The target is the glycine cleavage system transcriptional repressor from Oceanospirillaceae, possibly just one domain of it.

Target sequence: MNTVVISFIADDKPGLVNLISTTVSQHDGNWLESSLSHLAGKFAGVVVVQISAEKAEALIGSLKALSDKGIRLNAEIASSGATEVEYRAATLDLIGHDKPGIVRDISNTLAQMGVNLAKLTTEITPGSMSSELLFKAQGQLQIPTTTDIHDLQDAIERLASDLMVDIEIE

Starting nanobody binder, numbered sequentially like the target: EVQLVESGGGLVQAGGSLRLSCAASGSISNFYYSRWYRQAPGKQRELVASINKRGRTIYVDSVKGRFTISRDNAENTLYLQMNSLKPEDTAVYYCWDLESFSSADEYWGQGTQVTVSS

Computed backbone of the complex, before any changes:
């Protein structure tokens, strides 16, 4: 059995998931986890499919052919084994008024400390009593066991103060 | 229905102190992501201090060392201790809370006037 990782983007319209899921099913693939979103008039995401090794290349070919229907899609066979890296799981929550560079500064700090940002969700909403936008972010972190958690907390405290946002790691 | 009500404002001489309180009414159980804002006449509302879920605090430079934000979840109350007050601190002070990370709804108080005389 092979794992196929699919990424795609298309103009948002009805039936996009049906086109992709039907193609997967026609090759006897199994749709596992996915993360899909409507954003800025596009529909885009990532899908993980389990499929037999002998059918994987045919599936990938059929998926890439969906470009004729306006779906820009990439598909790759992934390794069958998960990487076993010792790390601690944590969540990052961030809330504050929007300003340029929040995601860049957070991701740079995490990368410098070897912390993997395995999932990130961000959103912007208008503030109810101000002209400023409210920025919210939630991330899933993988913190290497060799990383000093005290050093990470200190770095996050400095970042929060510099950005004037509230950041928590749990 | 959640309402935030500020109290503790008033007139004070420069150098004096005031303690503002913000009480939550209704079904709100905790102050999680909380801030104090202020608005001077003719100016935009500005951040004064914030306190996050873990109790970490952030202050604007103009109030650092003079103001302290805190909360007491047992009393369901947010505080702003203001020391060494200056005429420039004269404003209407508002408390703000975002009850949980997943909530899109902000809660604002009605404001309490602080006037610092020279």
């Amino acid at each position: 059995m092979n794992t196929v990782v699919i990424s795609f983007i298309a103009d948002d319209k009805p039936g996009l998931v049906n086109l992709i899921s039907t193609t997967v099913s026609q090759h006897d693939g199994n749709w596992l986890e996915s993360s899909l979103s409507h954003l800025a008039g596009k529909f885009a995401g990532v899908v993980v499919v389990q499929i037999s090794a002998e059918k994987a290349e045919a599936l990938i070919g059929s998926l890439k052919a969906l470009s004729d229907k306006g779906i820009r899609l990439n598909a790759e066979i992934a390794s069958s084994g998960a990487t076993e890296v010792e790390y601690r799981a944590a969540t990052l929550d961030l809330i504050g008024h929007d300003k340029p560079g929040i995601v860049r500064d957070i991701s740079n700090t995490l990368a410098q400390m070897g912390v993997n940002l395995a999932k990130l969700t961000t959103e912007i909403t208008p503030g109810s009593m101000s002209s400023e936008l409210l920025f919210k972010a939630q991330g899933q972190l993988q913190i290497p066991t060799t990383t000093d958690i005290h050093d990470l907390q200190d770095a996050i405290e400095r970042l929060a103060s510099d950005l004037m946002v509230d950041i928590e790691i749990e | 229905e959640v309402q935030l009500v500020e109290s503790g404002g008033g007139l004070v001489q420069a150098g004096g102190s005031l303690r503002l309180s913000c009480a939550a009414s209704g079904s709100i159980s905790n102050f999680y992501y909380s801030r104090w804002y202020r608005q001077a006449p003719g100016k935009q509302r500005e951040l004064v201090a914030s306190i996050n879920k873990r109790g970490r605090t952030i202050y604007v430079d103009s109030v650092k060392g003079r103001f302290t934000i805190s909360r007491d979840n047992a009393e369901n109350t947010l505080y702003l201790q203001m020391n060494s007050l200056k005429p420039e601190d004269t404003a209407v002070y508002y408390c703000w809370d975002l009850e949980s990370f997943s909530s899109a709804d902000e809660y604002w108080g009605q404001g309490t006037q602080v006037t610092v005389s020279s």

All structures and outcomes here are computed rather than measured, with each predicted complex scored at its binding interface.

Q: What happens with valine in place of Asn52 and asparagine in place of Ile58? In the binder's CDR2, Asn52 lies against target Asp166 and Glu168, and Ile58 against target Ala160 and Met164.

A: The pair is superior by the score and becomes the reference. The binder repositions, with Val52 meeting target Met164 and Asp166, and Asn58 hydrogen bonding to target Glu157. Trading the polar and nonpolar positions may suit this mixed surface.

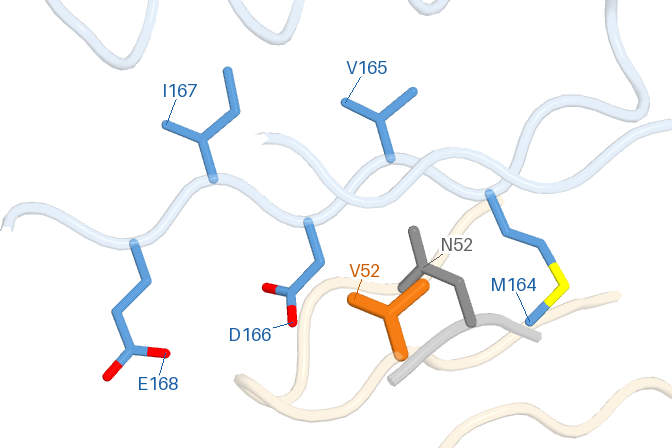
Valine in place of Asn52 near target Met164, Asp166 and Glu168, with the old side chain gray, the new one orange and target residues blue. Here and below, any dashes link polar atoms that lie close in one sampled model; the text follows the consensus of the predictions, so the two can differ.

Q: What about aspartate in place of Tyr33 and lysine in place of Ser103? Tyr33, in CDR1, hydrogen bonds to target Asp93 and rests on target Ile95. The backbone of Ser103, in CDR3, bonds to target Lys136.

A: This step is far inferior by the score, so the reference stays. No reliable complex is predicted. Both edits put a charge near a like charge on the target, making repulsion a plausible cause.

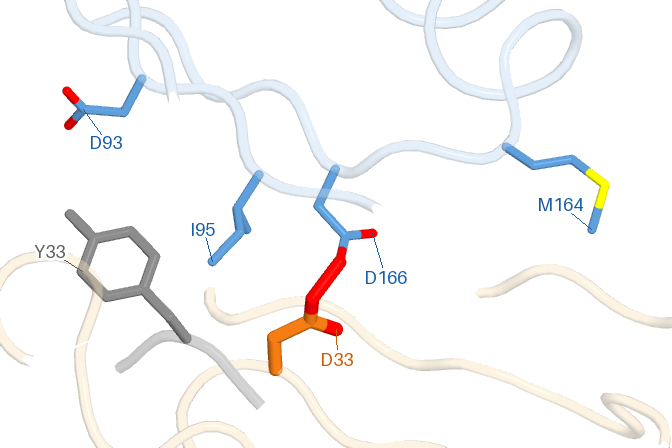
Aspartate in place of Tyr33, with target Asp93, Ile95 and Asp166.

Q: How do valine in place of Ser102 and asparagine in place of Ser103 fare? Ser102 grazes target Lys136, to which Ser103 makes its backbone bond.

A: By the score they are inferior, and both are dropped. Val102 still only grazes the lysine, while Asn103 makes no lasting contact. Binder Glu106 also loses a backbone bond to target Ser128, suggesting a loosened CDR3.

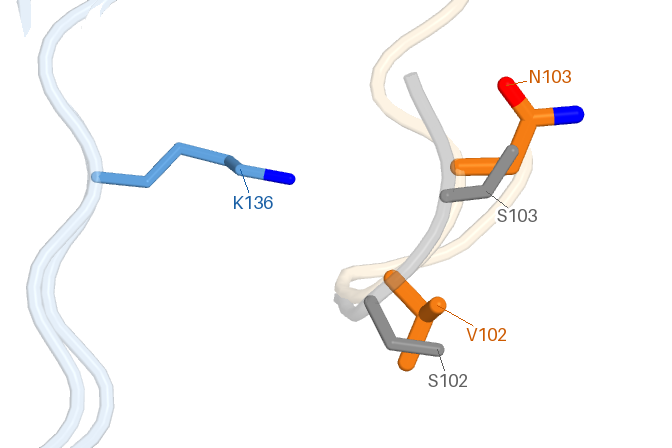
Valine in place of Ser102 and asparagine in place of Ser103, beside target Lys136.

Q: What follows from phenylalanine in place of Ile51, glycine in place of Arg54 and tyrosine in place of Asn58? Ile51 skims target Met164. Arg54 lies along target Asp166 and Glu168 and bonds to the target's Ile167 backbone, while Asn58 bonds to target Glu157.

A: The score finds this far inferior, and the reference holds. The binder cannot be placed with confidence. Adding two bulky rings while removing two polar anchors may disrupt CDR2.

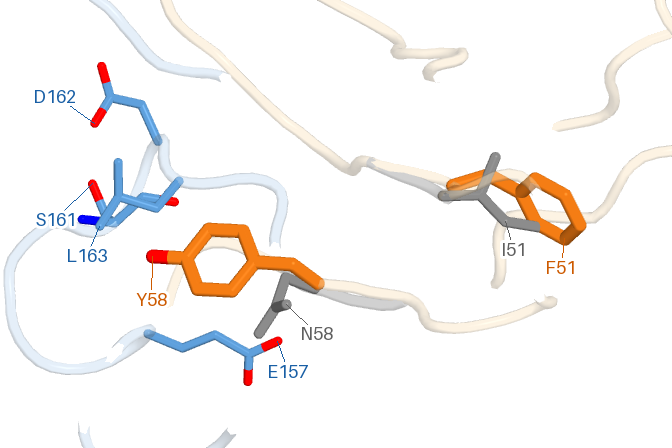
Tyrosine in place of Asn58 and phenylalanine in place of Ile51, laid onto the earlier pose near target Glu157, Ser161 and Asp162.

Q: What of histidine in place of Arg35, tryptophan in place of Arg56, alanine in place of Leu98 and isoleucine in place of Phe101? Arg35 touches target Asp162 and Met164, and Arg56 forms salt bridges with target Asp154 and Glu157. Leu98 and Phe101 both cover target Ile95, with Phe101 also spanning neighboring strand residues.

A: Far inferior by the score, the set is discarded. Its docking is uncertain. It removes two positive charges facing an acidic surface and trims the cover over target Ile95, and either could be costly.

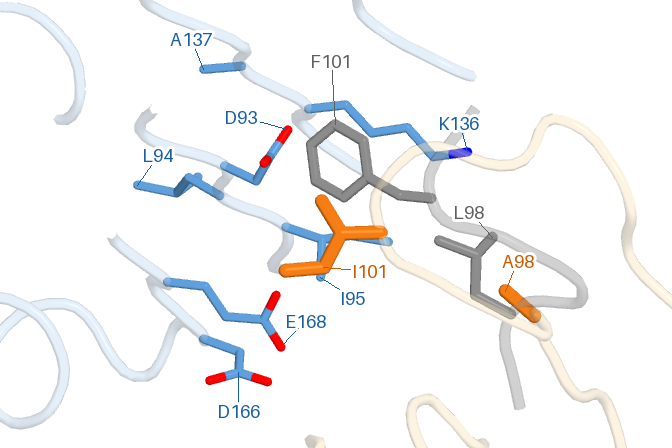
Isoleucine in place of Phe101 and alanine in place of Leu98, with target Asp93, Ile95 and Lys136.

Q: How does the binder respond to glutamate in place of Ser50, histidine in place of Ile51 and arginine in place of Phe101? Ser50 meets target Met164 and Ile51 brushes it, while Phe101 covers target Leu94, Ile95 and Ala137.

A: The result is far inferior by the score and is not kept. No dependable arrangement emerges. Glu50 would approach the target's Asp166, and Arg101 would bring charge to a largely nonpolar contact, both plausible penalties.

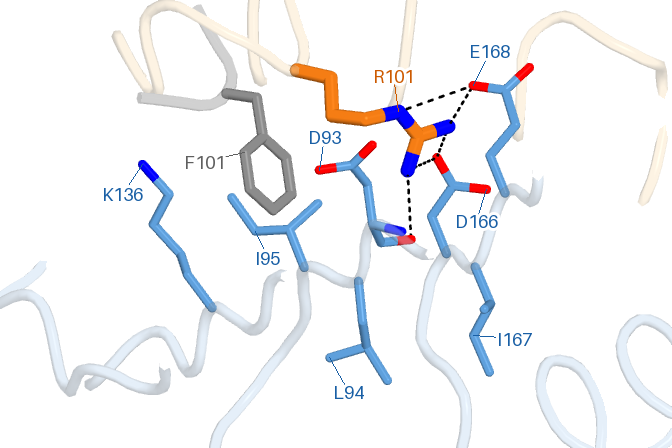
Arginine in place of Phe101, with target Leu94, Ile95 and Lys136.

Q: What comes of phenylalanine in place of Tyr33, serine in place of Arg54, proline in place of Phe101 and aspartate in place of Glu106? Tyr33 and Phe101 both touch target Asp93 and Ile95. Arg54 runs along target Asp166 to Glu168, and Glu106 bonds to target Ser128.

A: Together they are superior by the score and form the new reference. Phe33 now also reaches target Met164 and Asp166, and Ser54 hydrogen bonds to that aspartate. Pro101 keeps most of the old ring's contacts and may stiffen CDR3. Asp106 adds a bond to target Ser128 and touches target Leu134. A closer fit is likely, though no single edit can be credited.

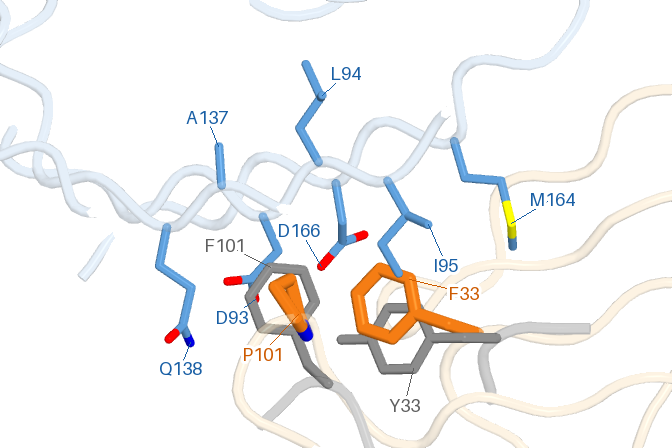
Proline in place of Phe101 and phenylalanine in place of Tyr33, with target Asp93, Ile95, Ala137 and Met164.

Q: What about threonine in place of Phe31, leucine in place of Ser34 and glycine in place of Ser100? Of these, only Ser34 reaches the target, faintly, at Met164.

A: They prove inferior by the score, leaving the reference in place. None of the new residues holds a contact, but the binder moves, and its Phe33 and Arg35 leave target Met164. The effect is probably indirect, through loop shape.

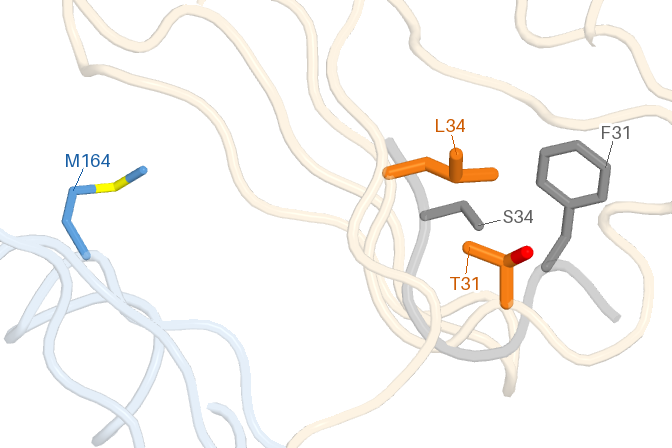
Leucine in place of Ser34 and threonine in place of Phe31, with target Met164.

Q: How do proline in place of Arg56 and histidine in place of Leu98 compare? Arg56 pairs with Asp154 and Glu157 on a target helix, and Leu98 rests on target Ile95.

A: This variant is inferior by the score and is set aside. Pro56 merely skims target Gln153, while His98 keeps target Ile95 and bonds to target Lys136. That extra bond seemingly cannot offset losing the arginine's reach to the acidic helix.

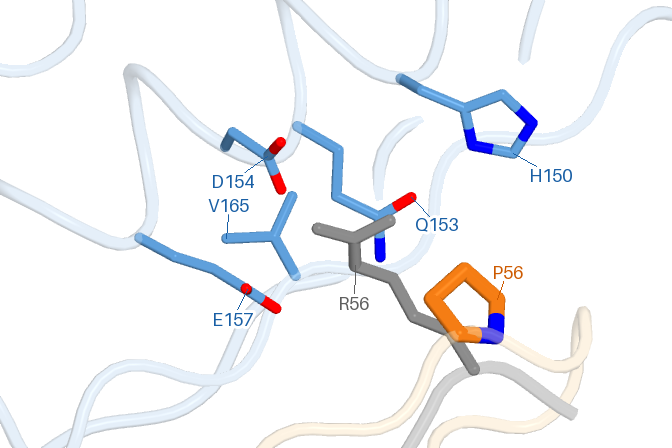
Proline in place of Arg56, with target Gln153, Asp154 and Glu157.

Q: What results from leucine in place of Ser34, phenylalanine in place of Arg56 and arginine in place of Asn58? Ser34 brushes target Met164, and Arg56 and Asn58 both engage target Glu157.

A: By the score it is far inferior, and the reference is unchanged. The binder settles differently, with Leu34 out of contact and Arg58 bridging to target Asp166. Phe56 touches target Glu157 but cannot complement its charge, so the loss of both polar partners for that glutamate may matter.

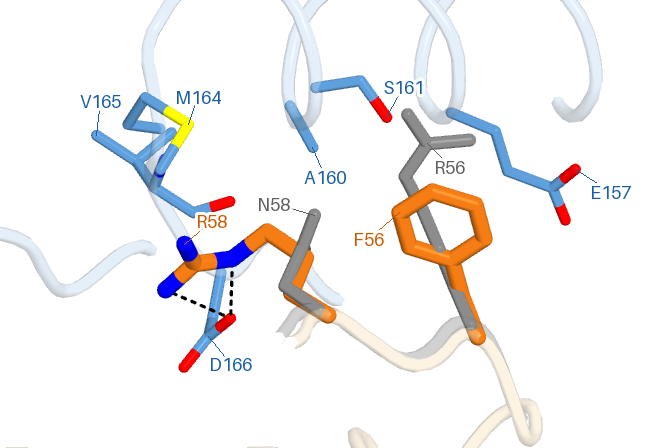
Phenylalanine in place of Arg56 and arginine in place of Asn58 near target Glu157 and Asp166, with the old binder laid onto the new pose.

Q: What happens with leucine in place of Ser34 and phenylalanine in place of Ser102? The serines lightly touch target Met164 and Gln138, respectively.

A: The design is level with the reference by the score and is not adopted. Leu34 makes no firm contact, while Phe102 spreads over target Thr121, Glu123 and Lys136 through Gln138. The binder also slides, taking its Phe33 and Arg35 off target Met164, so gains and losses may cancel.

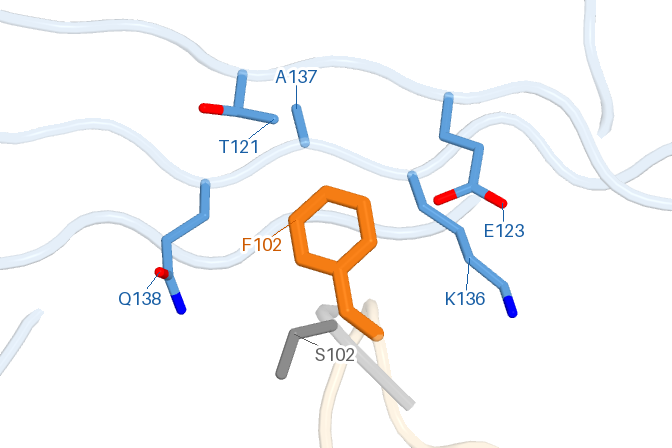
Phenylalanine in place of Ser102, with target Thr121, Glu123, Lys136 and Gln138.

Q: And with tryptophan in place of Ile51 and leucine in place of Ser102? The old residues just reach target Met164 and Gln138, respectively.

A: This pair is far inferior by the score and goes no further. Trp51 finds no stable partner, Leu102 meets only target Gln138, and the binder moves. The tryptophan may distort CDR2, though the contacts do not explain so large a drop.

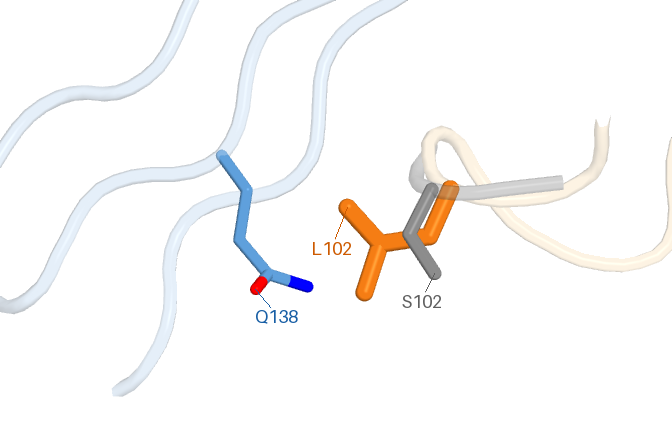
Leucine in place of Ser102, beside target Gln138.

Q: What about lysine in place of Tyr32, leucine in place of Ser34 and phenylalanine in place of Ser102? Tyr32 has no consistent target contact, and the serines skim target Met164 and Gln138.

A: The trio is superior by the score and becomes the reference. Lys32 forms salt bridges with target Asp93 and Glu170, Phe102 lies across two target strands, and Leu34 stays out of contact. As the binder resettles, its Arg35 pairs with target Asp166. The other two edits alone were neutral, so the lysine makes the difference in this setting, probably by matching the acidic patch.

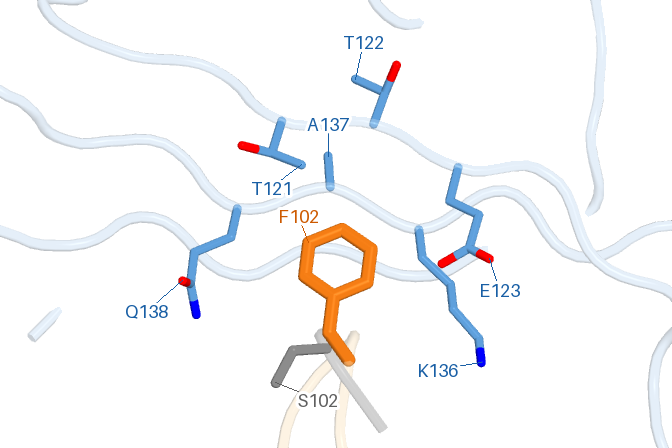
Phenylalanine in place of Ser102, with target Thr121 to Glu123 and Lys136 to Gln138.

Q: How do glycine in place of Arg56, threonine in place of Asn58 and phenylalanine in place of Leu98 fare? Arg56 lies against target Glu157 and Leu98 against target Ile95. Asn58 now touches target Met164 and bonds to target Val165 and Asp166.

A: The score rates them far inferior, so none is kept. Gly56 loses the helix, and Thr58 retains only target Met164. Phe98 adds contact with target Lys136, but binder Pro101 loses its backbone bond there. The missing polar links are a likely cost.

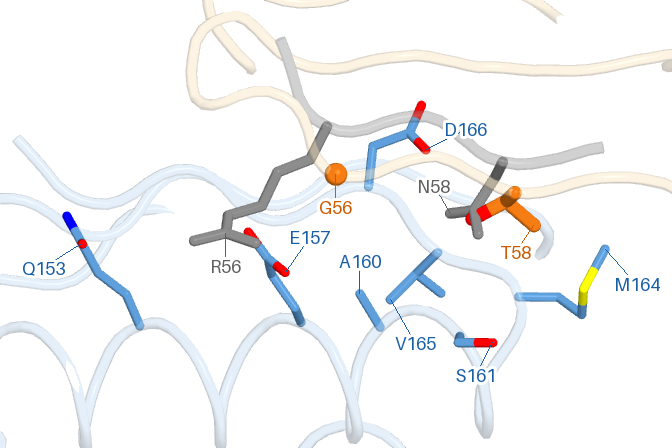
Threonine in place of Asn58 and glycine in place of Arg56, with target Glu157, Met164, Val165 and Asp166.

Q: What does restoring asparagine in place of Val52 and isoleucine in place of Asn58 do? Val52 sits against target Asp166, and Asn58 bonds to that residue and the target's Val165 backbone.

A: The reversal is inferior by the score, and the reference stands. Asn52 bonds to target Ile167 and Glu168, while Ile58 returns to target Ala160 and Met164 without hydrogen bonds. As in the first step, the polar group appears more useful at 58.

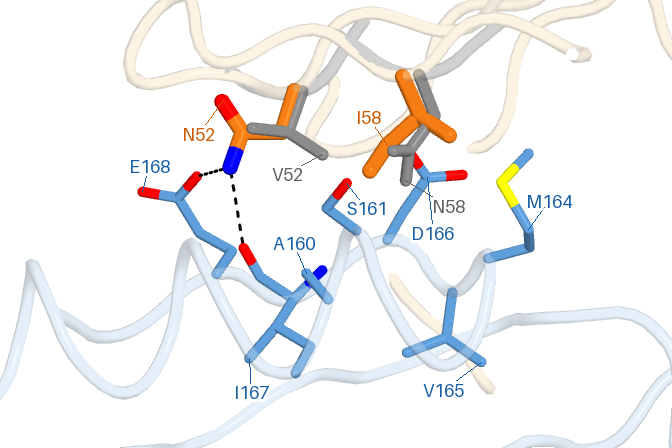
Isoleucine in place of Asn58 and asparagine in place of Val52, with target Ala160 and Met164 through Glu168.

Q: What follows from valine in place of Phe33, leucine in place of Ser54 and aspartate in place of Tyr59? Phe33 covers target Asp93 to Ile95 and Asp166, Ser54 bonds to target Glu168, and Tyr59 grazes target Met164.

A: These are far inferior by the score and are left behind. The prediction gives no trustworthy placement. Losing a central ring, losing a hydroxyl and adding acid near an acidic face could each contribute.

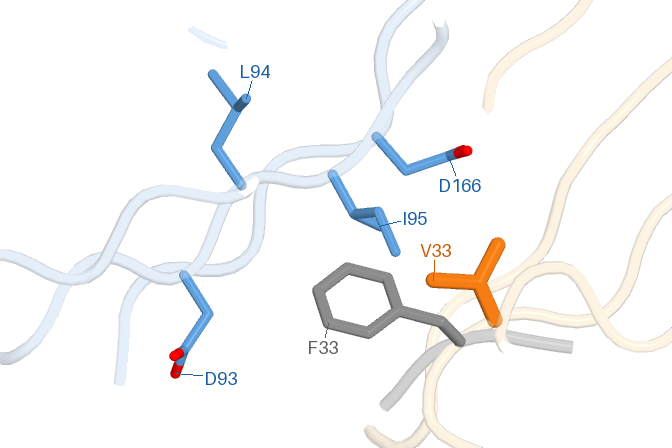
Valine in place of Phe33, with target Asp93, Leu94, Ile95 and Asp166.

Q: What of methionine in place of Leu34, threonine in place of Val52, lysine in place of Leu98 and glycine in place of Ser100? Val52 meets target Asp166 and Leu98 meets target Ile95, while the other two lack regular contacts.

A: By the score this is about equal, so the reference remains. Met34 and Gly100 stay clear of the target, and Thr52 adds a bond to target Glu168. Lys98 still touches target Ile95 but nears the like charge of target Lys136, perhaps offsetting that gain.

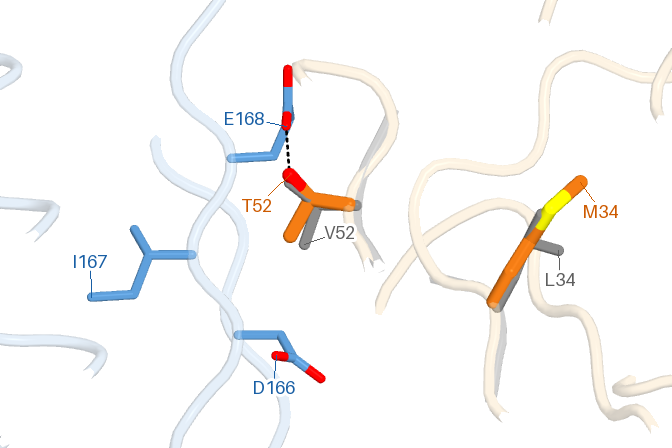
Threonine in place of Val52 and methionine in place of Leu34, with target Asp166 to Glu168.

The best design overall carries Lys32, Phe33, Leu34, Val52, Ser54, Asn58, Pro101, Phe102 and Asp106. It is far superior to the start by the score, with a confidently predicted interface.

Final sequence: EVQLVESGGGLVQAGGSLRLSCAASGSISNFKFLRWYRQAPGKQRELVASIVKSGRTNYVDSVKGRFTISRDNAENTLYLQMNSLKPEDTAVYYCWDLESPFSADDYWGQGTQVTVSS

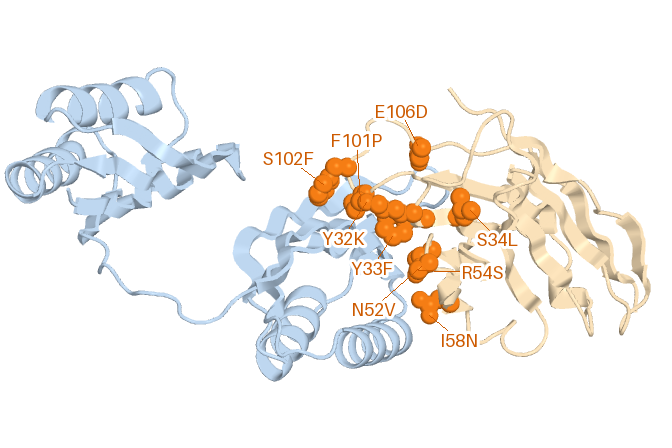
The whole final complex, with the target pale blue, the binder pale orange and side chains that differ from the start as orange spheres.

For this target, the predictions favor nonpolar cover over Ile95 and the neighboring strands, supplied by binder Phe33, Leu98, Pro101 and Phe102. Around it they favor positive charges facing target acids: binder Lys32 toward Asp93 and Glu170, binder Arg35 toward Asp166, binder Lys53 toward Glu170 and binder Arg56 toward Glu157. Compact hydrogen bonders suit the rest, with binder Ser50, Ser54 and Asn58 along target Val165 to Glu168, and binder Asp106 at target Ser128. The binder's framework residues Tyr37, Arg45 and Trp108 surround target Met129.

The predictions disfavor designs that replace binder Arg56, put a ring at 51, give up the ring at 33 or Asn58's hydrogen bonds, or add acid facing the target's acidic strands. Most of these edits came in groups, so their individual costs remain inferences.